# Reading a Protein Interface, One Substitution at a Time

The target is an anti-sigma factor family protein from Azospirillum; the sequence shown may be one domain of it. Proteins of this family typically restrain sigma factors, which direct RNA polymerase to promoters. The binder is a minibinder of 68 residues.

Target sequence: GWWLRGWSGGVGGGGAAFVADAVAAHRVFAVEVHHPVEVGADQETHLVGWLSKRLGKPLRAPRLAGKGYDLVGGRLLSDAQGPAAQLMYQDAAGRRITLYIRPASGAPDTSFRFAQDGNVQAFYWRDNGLAWAVTGDLDRVTLSAIAEEVYGALNS

Starting binder sequence: DDDDEELIDFESDDEFFDYMESELSNARIILRAIRRARGNPRKRRIYIRFLRYQLRYMFKNFKHYLRQ

Predicted starting complex, target first:
């Protein structure tokens, strides 16, 4: 038979605390008008180098122009397990999505998982020693397509 | 697991000051979100935990800088 996992974040999936942190970070920072990021996209090489050093893993800011999103910039945050990075993207209408990234060394890769908290949705996964979450106030189909673009850009 | 943190080796005083100002700005933004979550105890609890983690990491880096 076919077995369905719950889509709301359970701790057993290795991601409930992680995606909750990603959603909290999105809700806090994606609405900022005056100071949306710490380091702007005009300093992208510096931003990704700096974040990569802090995470201990190579990080690239995926290009999402094919989905209509441009990098705004990023910031360094932290959670219970240490430093994490947030990358912020914005479309032409000013709608924002965020990528939340933290080290997951030694943890196995996963498929995409989905979480929803009110109007905010997130797709999250582990890949190549990093945990990723793509978060936004977008319908699930649109956000899923963006998450696939992120994954594809990182693996091309 | 709590030793997974990488503290920042600041290469100049200016880098340290920029980091601290950025992190204080983050903390201020989170504090405002806590205030706006009045009447939503679950959301406030989540944001307070989030603030605590940012302050903890910032303070560890502050102490690390002072030892250099």

Everything here, structures and binding effects alike, is computed; nothing has been measured.

The target site combines a nonpolar patch with charged surroundings. Target residues A24, A25, V28 and F29 line one helix, and L77 lies on a nearby strand. Around them sit positive residues (R27, K53, R54, R75) and negative ones (D21, E38, D79, D117).

The starting binder lays two helices across this site. From helix 1, I29 and I30 meet target F29, A33 meets V28, and N26 hydrogen-bonds to E38 and R75. From helix 2, F50 reaches into the nonpolar patch, Y53, Q54 and Y57 line up along the strand residues near S78, and R42 forms a salt bridge with D117. Two binder residues sit near like charges: E23 by target E38, and K43 by target R27.

Each variant below is compared with the parent sequence, meaning the best design so far. Try to predict each result before reading on.

## 1. Y47W

Y47 is on helix 2 of the binder, where its ring rests against target A24 and V28. The substitution swaps it for tryptophan, a larger aromatic.

In silico, Y47W should lower affinity for the target by a wide margin. The parent sequence stays as it was.

W47 now touches target R27 and V28 and leaves A24. Binder E15 gains a salt bridge with target K53, but F50 loses V28 and F29. The larger ring probably disturbs its neighbor F50, at a cost the new salt bridge does not repay.

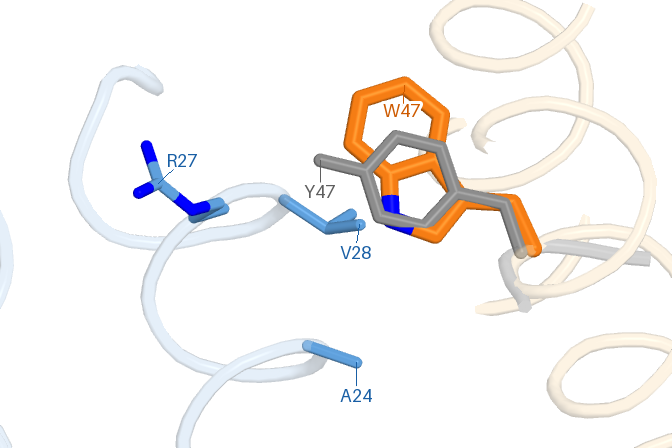
Close-up of Y47W with target residues A24, R27 and V28; the old side chain is gray, the new one orange and the target's residues blue. Only one of the repeated predictions is pictured each time, with dashes for its possible hydrogen bonds; the text counts only contacts that most of the models share.

## 2. F50A with Y53F

Both residues are on helix 2. F50 contacts target A25, V28, F29 and L77. Y53 lies against D79 and A80, and its backbone hydrogen-bonds to S78. Alanine removes most of the first side chain; phenylalanine removes only the hydroxyl of the second.

By the model's reckoning, this variant is a weaker binder than the parent sequence, which is kept.

A50 has no lasting contact with the target, while F53 still meets D79 and A80 but loses the backbone hydrogen bond. Q54 also gives up its packing against L77 and S78. The likeliest cost is the nonpolar contact that alanine is too small to make, though the pair does not separate the two effects.

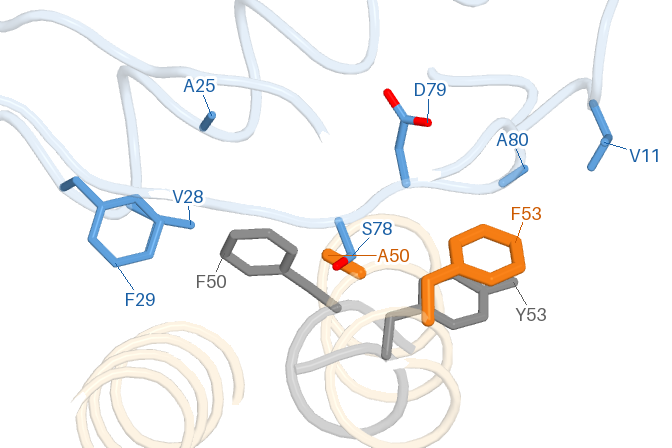
Close-up of F50A and Y53F with target residues V11, A25, V28, F29, S78, D79 and A80.

## 3. N26L with Y47E

N26, on helix 1, touches target F29 and hydrogen-bonds to E38 and R75. Y47 rests on A24 and V28. One substitution turns a polar residue nonpolar; the other replaces an aromatic ring with a negative charge.

In this variant, predicted recognition of the target is much poorer. The parent sequence is unchanged.

The model finds no placement it can trust, so there are no new contacts to interpret. A charged glutamate facing nonpolar A24 and V28 may be part of the problem, but the share of each substitution is unknown.

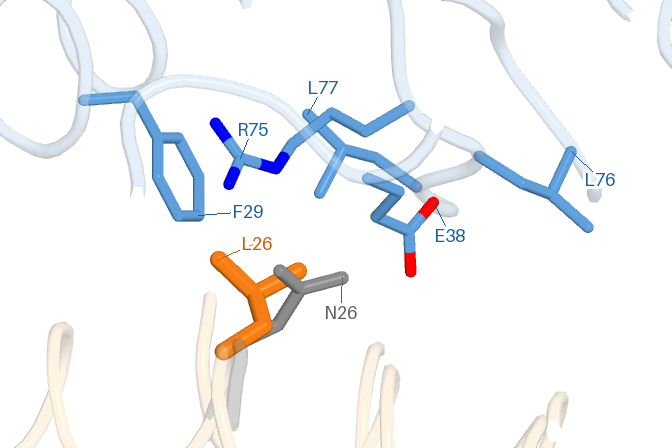
Close-up of N26L, laid onto the earlier design's pose, with target residues F29, E38, R75, L76 and L77.

## 4. E11K with Y53K

E11, in the loop before helix 1, makes only slight contact with target K53. Y53 has the contacts described above: D79, A80 and a backbone hydrogen bond to S78. Both positions become lysine.

Look at E11K and Y53K together. Predicted call: reduces binding. Neither is carried forward.

K11 has no lasting contact. K53 of the binder forms a salt bridge with target D21 and still touches D79, but loses A80 and the bond to S78. Elsewhere I8 loses R54, F50 loses V28 and Y57 loses P83. One plausible factor is that K11 brings positive charge toward a positive part of the target.

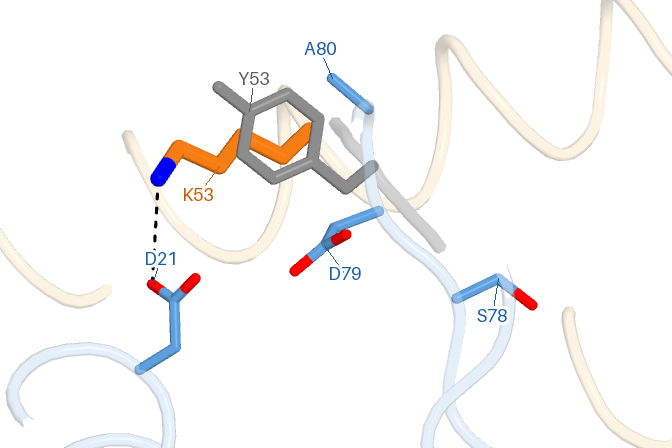
Close-up of Y53K with target residues D21, S78, D79 and A80.

## 5. E23Q with Y53N

E23, on helix 1, sits near target E38, negative beside negative. Y53 again starts from D79, A80 and the backbone bond to S78. Glutamine keeps roughly the size of glutamate without its charge; asparagine is smaller than tyrosine and polar.

The predicted outcome for engagement of the target is an improvement. Both substitutions are carried forward, and this variant becomes the parent sequence.

The side chain of Q23 hydrogen-bonds to the backbone of target L76. N53 keeps every contact Y53 had. E15 gains a salt bridge with R54, R49 gains one with D21, and N26 now packs against R75. Relief of the like-charge clash at E38 is a reasonable explanation, although the two substitutions are not tested apart.

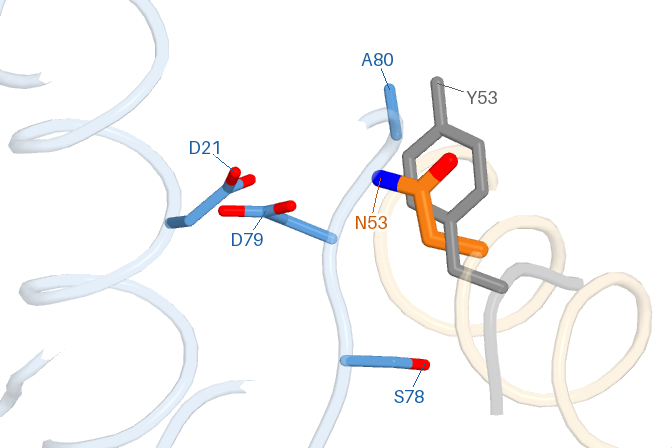
Close-up of Y53N with target residues D21, S78, D79 and A80.

## 6. N53I

N53 touches target D79 and A80, with its backbone bonded to S78. Isoleucine exchanges the polar side chain for a branched, nonpolar one.

Engineered into the parent sequence, N53I is predicted to preserve binding at about the same level. It is not adopted.

I53 keeps D79 but loses A80 and the backbone bond to S78, while N26 gains contact with L77. The lost contacts apparently matter little here, or the gain at N26 offsets them.

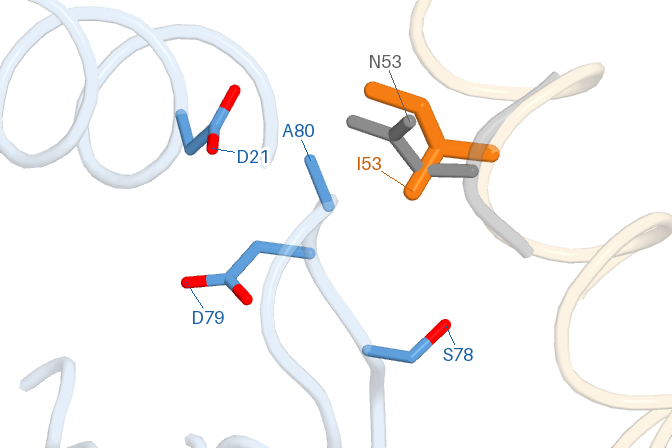
Close-up of N53I with target residues D21, S78, D79 and A80.

## 7. R49W with F50Y

In the parent sequence, R49 forms a salt bridge with target D21, and F50 touches A24, A25, V28, F29 and L77. The variant puts tryptophan at 49 and adds a hydroxyl to the ring at 50.

In silico, this pair should lower affinity for the target. The parent sequence stays.

W49 turns to target W3, giving up the charge pairing. Y50 keeps only A24 and A25. N53 loses its backbone bond to S78, though N26 gains L77. The polar hydroxyl probably suits the nonpolar patch less well, but the loss of R49 may contribute too.

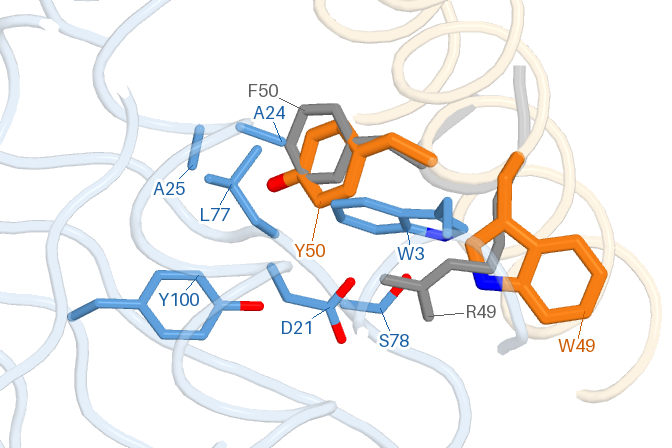
Close-up of R49W and F50Y with target residues W3, D21, A24, A25, L77, S78 and Y100.

## 8. I30Y

I30, on helix 1, rests against target F29. Tyrosine is larger, aromatic and partly polar.

By the model's reckoning, the I30Y variant is a far weaker binder than the parent sequence, which remains in place.

Y30 actually gains a contact, touching both V28 and F29. But F50 loses those same two residues and moves against D21, and N26 loses its packing against R75. The likely cost is therefore at F50: one aromatic residue gains ground that another gives up.

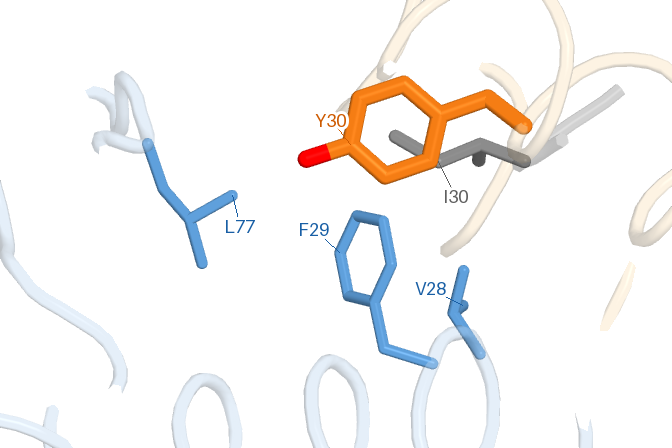
Close-up of I30Y with target residues V28, F29 and L77.

## 9. S22G

S22, on helix 1, hydrogen-bonds to target E38. Glycine has no side chain to make such a bond and usually makes a helix more flexible.

In the S22G variant, predicted recognition of the target is better. The substitution is carried forward into a new parent sequence.

G22 only grazes E38. N26 trades its packing against R75 for packing against L77. These contacts do not explain the gain; the most they suggest is that the serine's hydrogen bond is worth little.

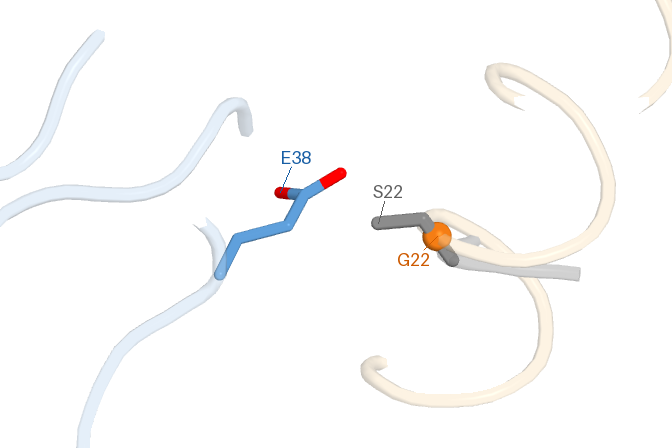
Close-up of S22G with target residue E38.

## 10. R36V with Y47F

R36, toward the end of helix 1, has marginal contact with target V31 and E32. Y47 now touches R27 and V28. Valine removes a positive charge, and phenylalanine removes a hydroxyl.

Look at R36V and Y47F together. Predicted call: does next to nothing to binding. Neither is adopted.

V36 has no lasting contact, and F47 touches the same R27 and V28. The hydroxyl of Y47 had no listed polar partner, so losing it probably costs little.

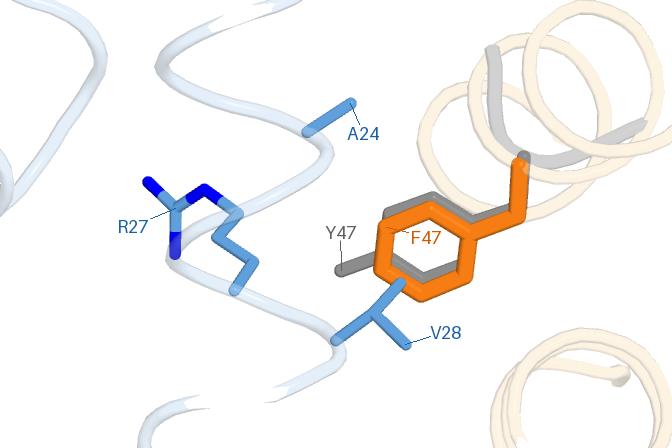
Close-up of Y47F with target residues A24, R27 and V28.

## 11. R49G with Y57F

R49 holds its salt bridge with target D21. Y57, further along helix 2, touches S78, G82 and P83. Glycine deletes the first side chain; phenylalanine keeps the second ring without its hydroxyl.

The predicted outcome for engagement of the target is a loss. The parent sequence is kept.

G49 makes no lasting contact. F57 touches S78, A80 and G82 but not P83. N53 loses its backbone bond to S78, and Q54 loses one of its two hydrogen bonds there. Losing the positive charge opposite D21 may explain part of this, but the pair leaves the shares open.

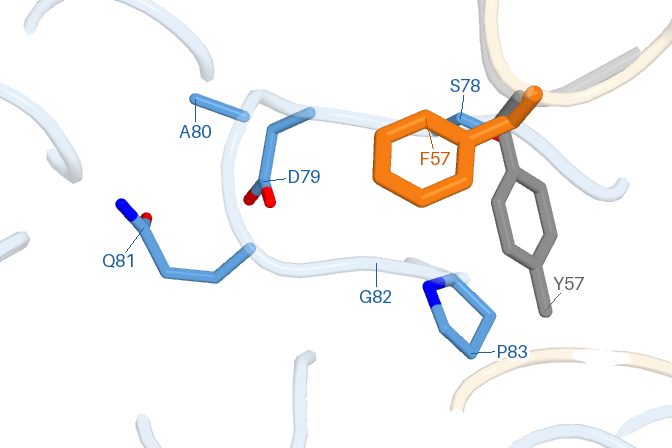
Close-up of Y57F with target residues S78, D79, A80, Q81, G82 and P83.

## 12. N26A with R36L

N26 now touches target F29 and L77 and hydrogen-bonds to R75 and to the backbone of L76. R36 is still marginal near V31 and E32. Alanine cuts N26 back to a small nonpolar stub; leucine replaces the charge at 36.

Engineered into the parent sequence, the pair is predicted to leave binding about the same. It is not carried forward.

A26 keeps only F29, and L36 has no lasting contact. The hydrogen bonds of N26 therefore seem to contribute little, unless R36L compensates for their loss.

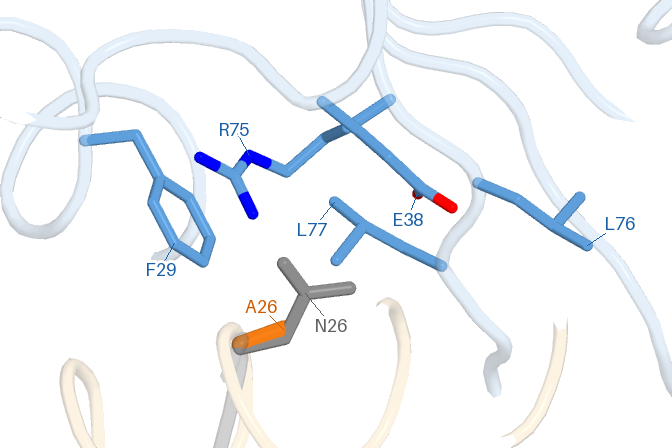
Close-up of N26A with target residues F29, E38, R75, L76 and L77.

## 13. Y47F with Q54N

Y47 touches target R27 and V28. Q54 touches L77 and S78 and makes two hydrogen bonds to S78, one of them to its backbone. Asparagine carries the same amide on a shorter side chain.

In silico, Y47F with Q54N should not noticeably alter affinity for the target. The parent sequence stays.

F47 keeps both contacts. N54 keeps S78 and the bond to its backbone, but loses L77 and the other bond; F50 gains L77. The retained amide probably preserves most of what matters at 54.

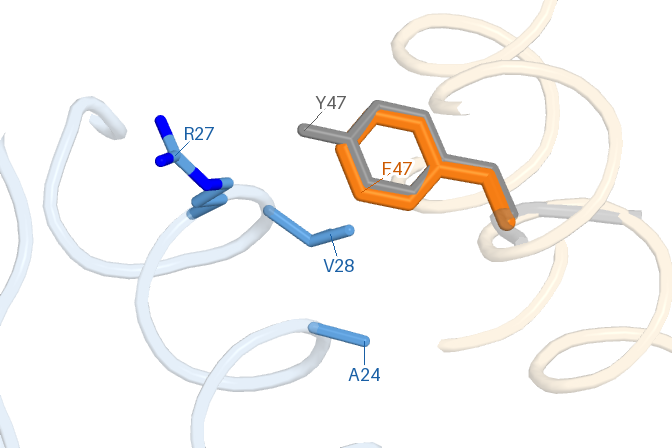
Close-up of Y47F with target residues A24, R27 and V28.

## 14. E15K with N26A

E15, on helix 1, forms salt bridges with target K53 and R54. N26 has the contacts listed for variant 12. Lysine reverses the charge at 15, and alanine shortens 26.

By the model's reckoning, this variant is a far weaker binder than the parent sequence, which is retained.

No reliable placement emerges, so the new contacts cannot be read. Because N26A was level when paired with R36L, the likelier cause is E15K, which sets positive charge against positive charge.

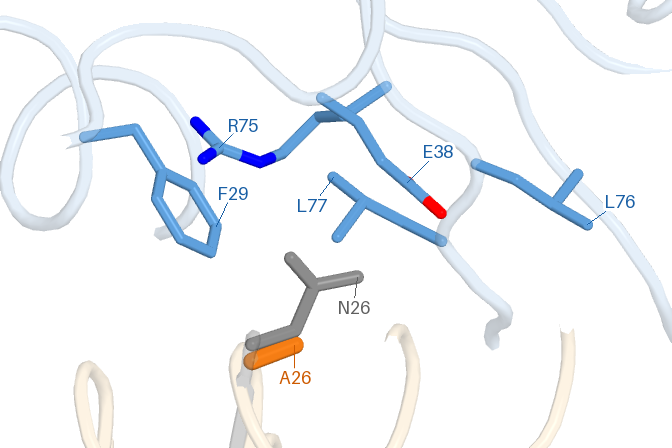
Close-up of N26A, laid onto the earlier design's pose, with target residues F29, E38, R75, L76 and L77.

## 15. I30L with R36Q

I30 rests on target F29, and R36 has its marginal contact with V31 and E32. Leucine is the same size as isoleucine but branches differently; glutamine is polar and uncharged.

In this variant, predicted recognition of the target is poorer. Neither substitution is kept.

L30 touches V28 instead of F29, and Q36 has no lasting contact. Y47 loses R27, while F50 loses A24 and V28 and moves against D21. As with I30Y, the disturbance of F50 is the probable cost.

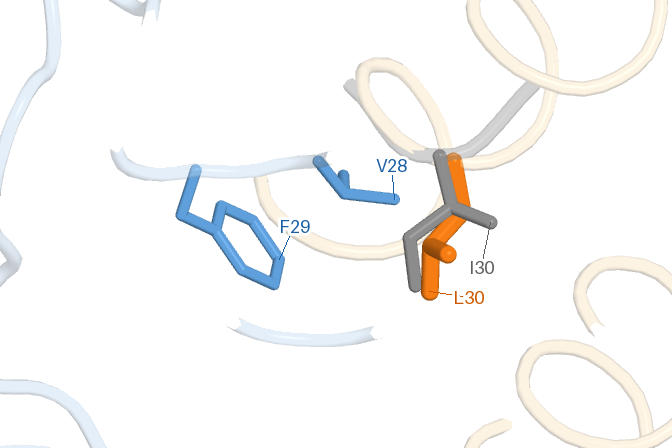
Close-up of I30L with target residues V28 and F29.

## 16. I8F with Y47F

I8, in the loop before helix 1, touches target R54. Y47 touches R27 and V28. Both positions become phenylalanine.

Look at I8F and Y47F together. Predicted call: enhances binding. Both are carried forward.

F8 reaches R54, L76 and P83, and nearby F10 gains R54. F47 touches A24 as well as R27 and V28. F50 gains L77, while N26 loses it. Y47F was level in two earlier pairs, so the larger side chain at 8 is the likelier source of the gain, though it is not tested alone.

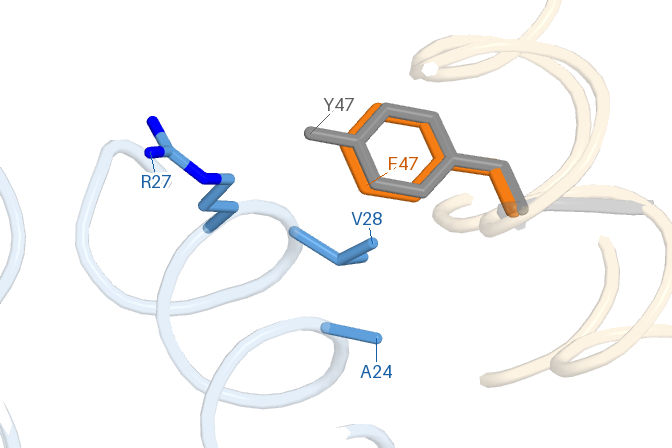
Close-up of Y47F with target residues A24, R27 and V28.

## The final design

The best design carries I8F, S22G, E23Q, Y47F and Y53N, and is predicted to bind far better than the starting one.

Final binder sequence: DDDDEELFDFESDDEFFDYMEGQLSNARIILRAIRRARGNPRKRRIFIRFLRNQLRYMFKNFKHYLRQ

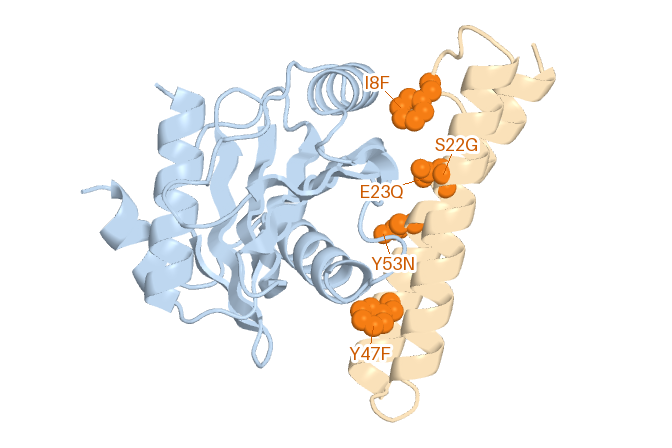
The whole final complex, with the target pale blue, the binder pale orange and the side chains that differ from the start shown as orange spheres.

## What this target wants from a binder

The predictions favor keeping phenylalanine at binder position 50, against target A24, A25, V28, F29 and L77. Both variants that replace it do worse, though each carries a second substitution. Its neighbors matter as well: Y47W, I30Y and the I30L pair all fare worse as F50 loses contacts. Isoleucine is the best choice tried at 30, and a phenylalanine or tyrosine ring suits 47, where tryptophan does not.

Charge should complement the target. Negative side chains at 11 and 15 suit target K53 and R54, and the lysine variants there do worse, though never in isolation. Near target E38, an uncharged glutamine at 23 looks preferable to glutamate. Arginine at 49 pairs with target D21, and both pairs that remove it lose ground.

At position 8, a large aromatic that can span R54, L76 and P83 appears favorable. Position 53 tolerates asparagine or isoleucine; lysine and phenylalanine appear there only in weaker pairs.

Not every hydrogen bond earns its place. Glycine at 22 is predicted to help despite losing one, and alanine at 26 is level in one pair. Position 36 also tolerates valine or leucine in level pairs. Such positions leave room for change, while the nonpolar center and the charge pairs around it deserve the most care.